Editing a nanobody against a bacterial winged helix-turn-helix domain-containing protein

The target is a winged helix-turn-helix domain-containing protein from bacteria, possibly a single domain of it.

Target sequence: MSQDIGEVAGNIWHALDEKKELPISQISKMIKAKDAITYQGLGWLAREGKLCYRTEGRRTFISLNEPALLGRPVKA

Starting nanobody: DVQLQESGGGLVQAGGSLRLSCAASGSIDSFFAMGWWRQAPGKEREFVARITSNGRTLLADSVKGRFTISIDSAENTLALQMNRLKPEDTAVYYCFALGGRDYWGQGTQVTVSS

This is the structural model for those sequences.
Amino acid sequence: MSQDIGEVAGNIWHALDEKKELPISQISKMIKAKDAITYQGLGWLAREGKLCYRTEGRRTFISLNEPALLGRPVKA
Amino acid sequence: DVQLQESGGGLVQAGGSLRLSCAASGSIDSFFAMGWWRQAPGKEREFVARITSNGRTLLADSVKGRFTISIDSAENTLALQMNRLKPEDTAVYYCFALGGRDYWGQGTQVTVSS
Repeated sequence: MSQDIGEVAGNIWHALDEKKELPISQISKMIKAKDAITYQGLGWLAREGKLCYRTEGRRTFISLNEPALLGRPVKA
Repeated sequence: DVQLQESGGGLVQAGGSLRLSCAASGSIDSFFAMGWWRQAPGKEREFVARITSNGRTLLADSVKGRFTISIDSAENTLALQMNRLKPEDTAVYYCFALGGRDYWGQGTQVTVSS
């Protein structure tokens, strides 16, 4: 179960890395997955602090933040 | 729990070459991407290069044409080939891996003398 979510999270990560930003409504189509598992993958990335959100009218757009894209070290 | 270990650092004359390696304790096929950051004394950390699991690369402008990043799945390692080294490349180089969780190595020192 967690591996399916992990695989979907990876597919989402790659799609966002390539396209830079996607409307949340398009993500399941882009990664060729069902909505339910896509929302679980998005939730997992969100819990890890990897997502940025932008709202424009009624649309929500999602992108990866810089640490999620570039692996910035978190040294104190 | 994954550990990353860098190797290949050292002292080299300007114009020379070094090859850094980063060994992972788990399969590197499970990561989204791997790459390198560096930090020179008294300076902020600087992104160097990243390669995704599907082979897309990104290099900082300061190293394009001189550095090459690659993954060796048979050796389960990430490599950074550094050519035409300059004194300003002197830094501690840190390996990182992005996946379900993110990991960083301890760093390896590269010193380029003139």

All structures and binding effects described here are predicted by computer, and none has been measured.

The first candidate makes two edits to the binder, Arg56→Ile in CDR2 and Gly99→Arg in CDR3 (numbered sequentially along the chain). Arg56 forms a salt bridge with target Asp17 and rests against Glu18, while the Gly99 backbone hydrogen bonds to target Lys50. The pair underperforms the starting design in silico, so the start remains the incumbent, the best design so far and the base for further edits. Neither new residue keeps a stable contact, although binder Gly100 takes over the bond to Lys50. Losing the salt bridge is a plausible cost, but the two edits cannot be separated.

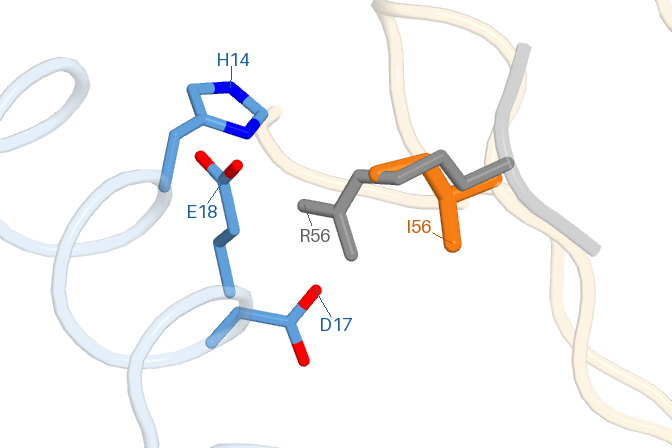
Arg56→Ile near target His14, Asp17 and Glu18, with the old side chain gray, the new one orange and target residues blue. In every panel, a dashed line is a polar contact in that particular model; the text goes by what most predictions agree on, which may be fewer bonds.

Next comes Thr52→His in CDR2, where the threonine lies against target Trp13. It is predicted to be deleterious. The histidine touches both Trp13 and His14 of the target, but binder Arg50 loses its hydrogen bond to the target Leu69 backbone, and framework Trp37 and Phe47 lose their packing against target Arg72 and Leu70, respectively. The larger ring may push the binder away from contacts it already has.

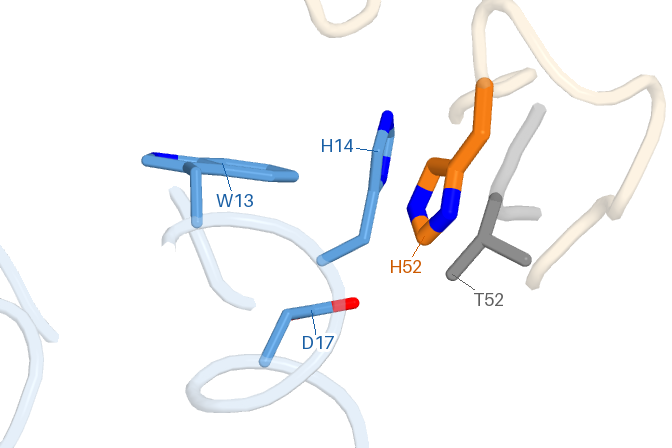
Thr52→His beside target Trp13, His14 and Asp17.

Arg50→Asn and Asn54→Glu change CDR2 together. Arg50 pairs with target Asp17 as well as bonding to the Leu69 backbone, whereas Asn54 only grazes target His14. In silico, this candidate underperforms the incumbent. The binder docks differently, with Asn50 bonding to the backbone of target Ala36 and Glu54 sitting near the like charge of target Asp35. Removing an arginine that ties two stretches of the target together may be what releases the original arrangement, though the added acid could contribute.

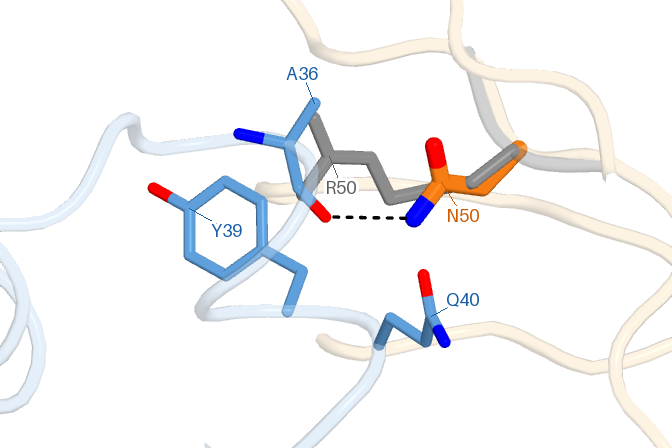
Arg50→Asn near target Ala36, Tyr39 and Gln40, with the old binder overlaid on the new pose.

Leu98→Asn puts an amide in place of a CDR3 leucine that leans on target Gly71. The predicted effect is deleterious. Asn98 hydrogen bonds to target Lys50 and the Ala68 backbone, and the framework gains contacts with target Val74 and the Arg72 backbone. However, binder Trp37 comes away from Arg72, and binder Arg50 again loses target Leu69. Polar groups must shed water to bond at an interface, so the new bonds may not repay the lost packing.

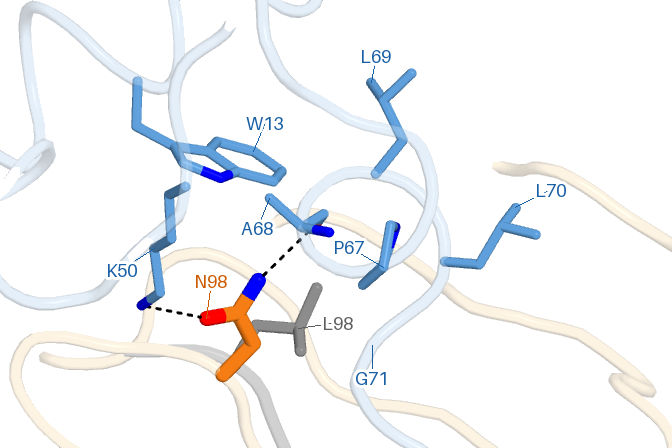
Leu98→Asn among target Trp13, Lys50 and Pro67 through Gly71.

Another candidate combines Ala33→His in CDR1 with Asp102→Tyr in CDR3. The alanine sits against target Trp13, and the aspartate forms a salt bridge with target Lys50. Together the edits are predicted to be strongly deleterious. The binder can no longer be placed reliably, so there are no new contacts to interpret. Crowding at Trp13 and loss of the charge pair are both reasonable suspects.

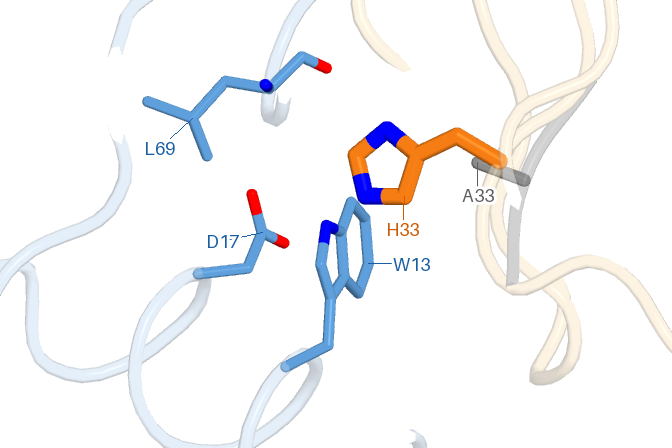
Ala33→His overlaid on the earlier pose, with target Trp13, Asp17 and Leu69.

Ala33→Glu with Thr52→Trp replaces two small binder residues that both contact target Trp13. This candidate underperforms by a wide margin in silico, and no trustworthy complex emerges. There may be too little room around Trp13 for a charged side chain and a second indole. That fits the earlier histidines at these positions, although position 33 is not changed alone in either candidate.

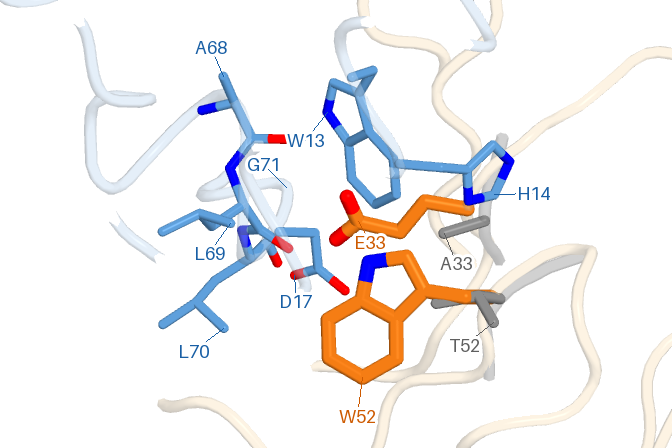
Thr52→Trp and Ala33→Glu on the earlier pose, with target Trp13, His14, Asp17 and Ala68 through Gly71.

Phe32→Met is paired with Asp102→Leu. The CDR1 phenylalanine covers Gly10 and Trp13 on a target helix, and Asp102 is the partner of target Lys50. The prediction is sharply deleterious, with no dependable binding geometry. A flexible methionine may cover the helix less well than a flat ring, and leucine cannot answer the lysine's charge. Both candidates lacking Asp102 fare badly, which suggests that it matters without isolating it.

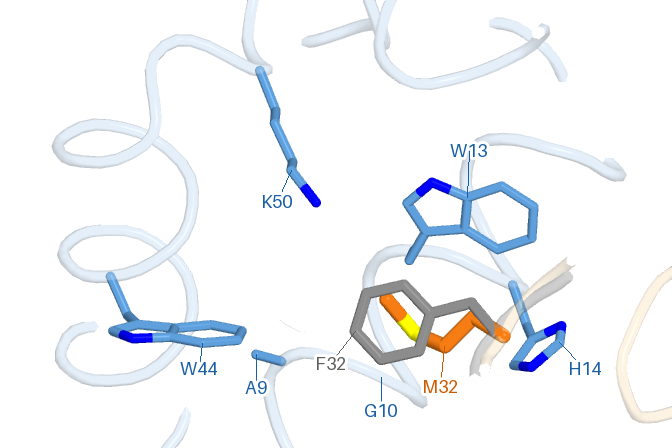
Phe32→Met on the earlier pose, with target Ala9, Gly10, Trp13, His14, Trp44 and Lys50.

Within CDR3, Phe96→Leu and Gly99→Phe remove one ring and add another. Phe96 lies over target Leu70 and Gly71, and Gly99 makes its backbone bond to target Lys50. The combination is predicted to be neutral and is not kept. Leu96 only skims the target loop, and binder Trp37 loses packing there. The bonds from binder position 99 to Lys50 and from binder Arg50 to Leu69 also go. In return, Phe99 meets target Trp44 and binder Leu98 reaches Leu70, so gains and losses may cancel.

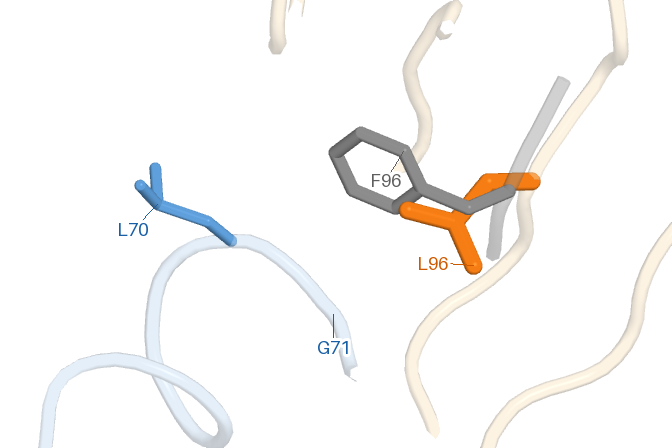
Phe96→Leu next to target Leu70 and Gly71.

Phe32→Val and Arg50→Ile put branched aliphatic residues in place of the ring on target Gly10 and Trp13 and the arginine that holds target Asp17 and Leu69. The candidate underperforms severely in silico, and its placement on the target is uncertain. Valine probably falls short of the helix, and isoleucine can make neither of the arginine's polar contacts. Either change could account for the drop.

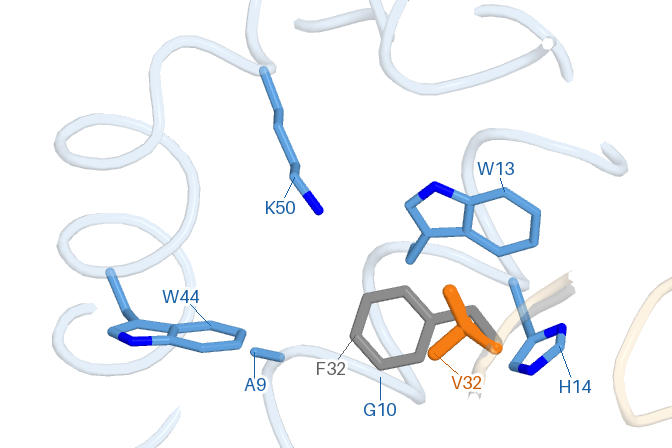
Phe32→Val on the earlier pose, with target Ala9, Gly10, Trp13, His14, Trp44 and Lys50.

Gly100→Tyr adds a side chain where CDR3 only brushes target Trp44, Glu48 and Lys50. The edit comes out neutral in the prediction, and the incumbent stays. The tyrosine lies against target Gly6 and Trp44 and hydrogen bonds to the backbone of Gly6 and Glu7, while binder Trp104 gains a bond to the target Arg72 backbone. There appears to be room here, but the contacts do not explain why filling it brings no gain.

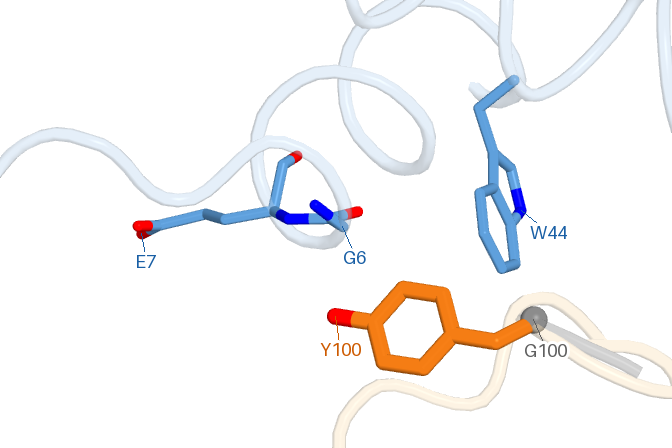
Gly100→Tyr with target Gly6, Glu7 and Trp44.

Phe96→Tyr adds a hydroxyl to the binder ring that covers target Leu70 and Gly71. Predicted to be neutral, it is not carried forward. The tyrosine keeps the Gly71 contact, gives up Leu70 and finds no hydrogen bond partner on the target. The position seems to tolerate a similar side chain without rewarding the added polarity.

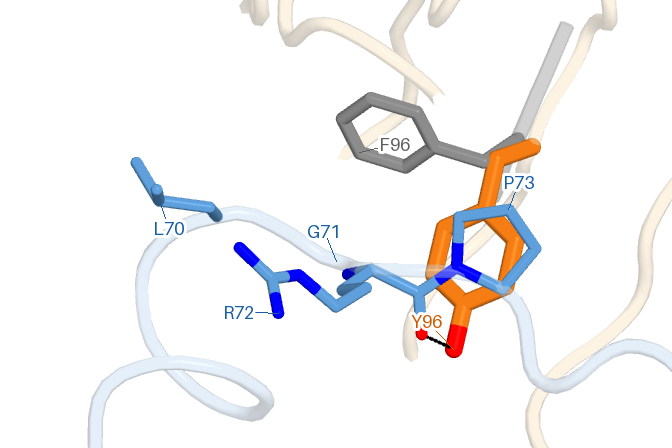
Phe96→Tyr beside target Leu70, Gly71, Arg72 and Pro73.

Arg50→Gly, made alone, removes the binder side chain that links target Asp17 to the Leu69 backbone. It is predicted to be highly deleterious, and no convincing pose remains. Here the effect belongs to one position. The likely cause is loss of the guanidinium group, which can serve a carboxylate and a backbone carbonyl at once, although glycine's flexibility may add to the damage.

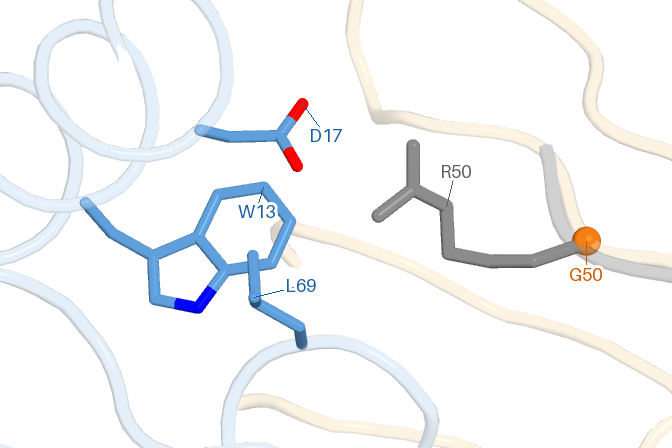
Arg50→Gly on the earlier pose, with target Trp13, Asp17 and Leu69.

Gly99→Ile places a branched side chain on the binder residue whose backbone bonds to target Lys50. It underperforms the incumbent in silico. Ile99 makes no lasting contact, binder Leu98 shifts from target Gly71 to Trp13, and binder Trp37 and Arg50 lose target Arg72 and Leu69, respectively. Framework Arg45 does pick up target Val74. Isoleucine may reshape CDR3 without supplying the compensating contact that phenylalanine finds.

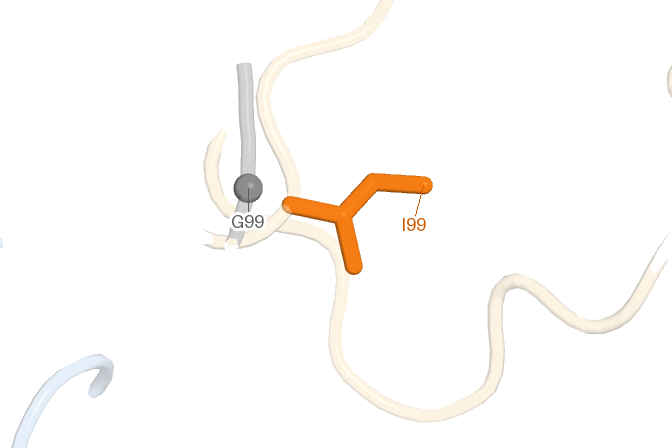
Gly99→Ile, with no target residue close enough to be drawn.

Arg50→Gln and Phe96→Asn substitute amides for the partner of target Asp17 and Leu69 and for the ring over target Leu70 and Gly71. A large deleterious effect is predicted, and the model cannot place the binder with confidence. Glutamine lacks arginine's charge and reach, which fits the other replacements at position 50. Asparagine on a nonpolar patch may impose a further cost.

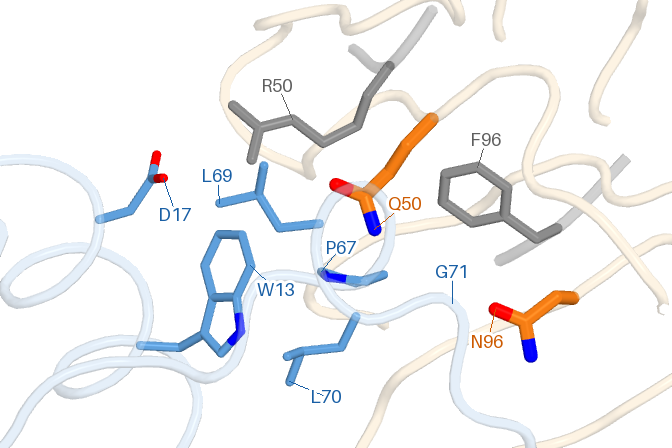
Arg50→Gln and Phe96→Asn with target Trp13, Asp17, Pro67, Leu69, Leu70 and Gly71.

Gly100→Leu returns to the CDR3 glycine lying just within reach of target Trp44, Glu48 and Lys50. This candidate outperforms the starting design in silico and becomes the incumbent. Leu100 nestles against target Gly6 and Trp44, its backbone hydrogen bonds to Trp44, and no contact is lost elsewhere. Burying nonpolar surface probably helps. Since tyrosine touches the same residues without benefit, the difference may lie in leucine's fit or in that backbone bond.

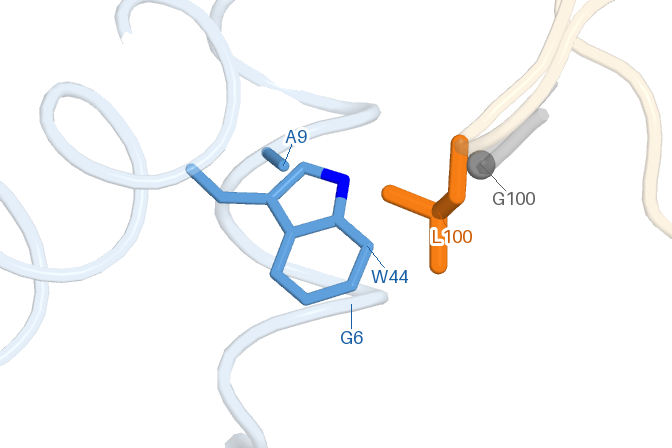
Gly100→Leu with target Gly6, Ala9 and Trp44.

With Leu100 in place, Gly99→Glu introduces an acid at the residue whose backbone bonds to target Lys50. The edit is predicted to be deleterious, so glycine stays. The backbone bond survives, but no salt bridge to the lysine forms, and neighboring Leu100 loses its packing against target Gly6 and its bond to Trp44. As with isoleucine, a side chain here seems to disturb the loop around it while adding nothing of its own.

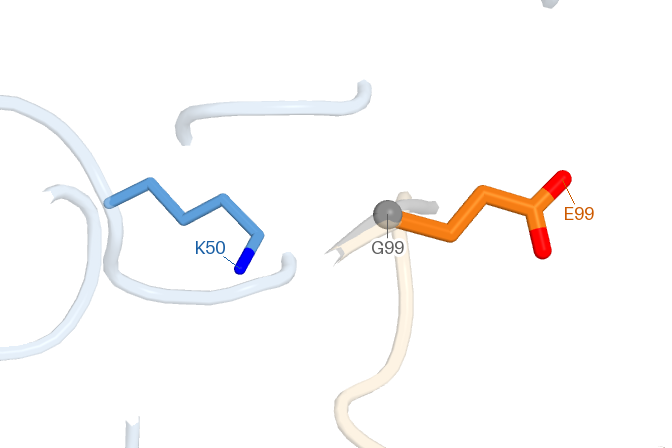
Gly99→Glu near target Lys50.

Phe32→Trp and Asn54→Leu are also made on the Leu100 incumbent. Phe32 covers target Gly10 and Trp13, and Asn54 hardly reaches target His14. The pair is predicted to be beneficial, and both edits are kept. Trp32 retains the old contacts and extends to target Ala9 and Leu45, while Leu54 settles against His14. A helical glycine leaves a shallow hollow that could suit the broad indole, and leucine offers a nonpolar surface to the histidine ring. Neither edit can be credited separately.

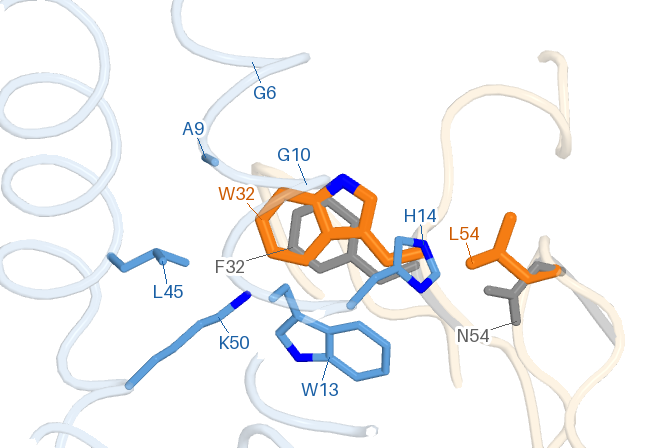
Phe32→Trp and Asn54→Leu with target Gly6, Ala9, Gly10, Trp13, His14, Leu45 and Lys50.

The best design overall carries Phe32→Trp, Asn54→Leu and Gly100→Leu. It far outperforms the start in silico, although its interface is predicted with only moderate confidence.

Final sequence: DVQLQESGGGLVQAGGSLRLSCAASGSIDSFWAMGWWRQAPGKEREFVARITSLGRTLLADSVKGRFTISIDSAENTLALQMNRLKPEDTAVYYCFALGLRDYWGQGTQVTVSS

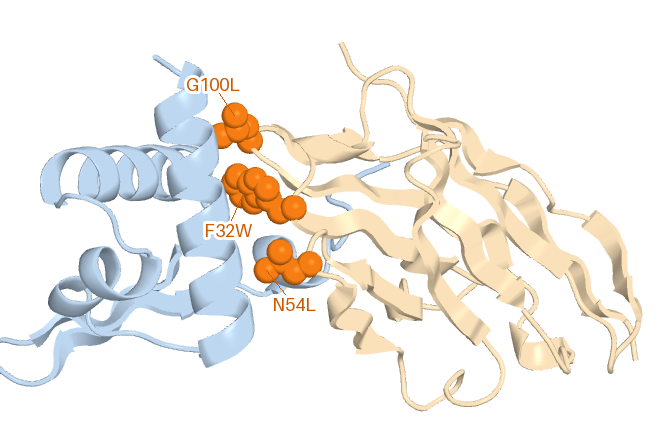
The whole final complex, with the target pale blue, the binder pale orange and side chains that differ from the start as orange spheres.

Against this target, the predictions favor keeping the charge pairs and adding nonpolar contact around them. Binder Arg50, which spans target Asp17 and the Leu69 backbone, has the strongest support. Binder Arg56 opposite Asp17 and Asp102 opposite target Lys50 also look worth keeping, though that evidence comes from paired edits. Leucine is favored at position 100, against target Gly6 and Trp44. So is the combination of tryptophan at 32 and leucine at 54, along the target helix bearing Gly10, Trp13 and His14.

The target loop from Leu70 to Pro73 is held in the model largely by binder Trp37, Phe47, Phe96, Leu98 and Trp104, so the framework supplies much of this hydrophobic surface. Position 96 accepts tyrosine, while 98 prefers leucine to asparagine. The predictions also favor leaving Ala33 and Thr52 small beside target Trp13 and keeping glycine at 99. They argue against removing the charged partners, crowding Trp13, or gaining a new contact at the expense of established ones.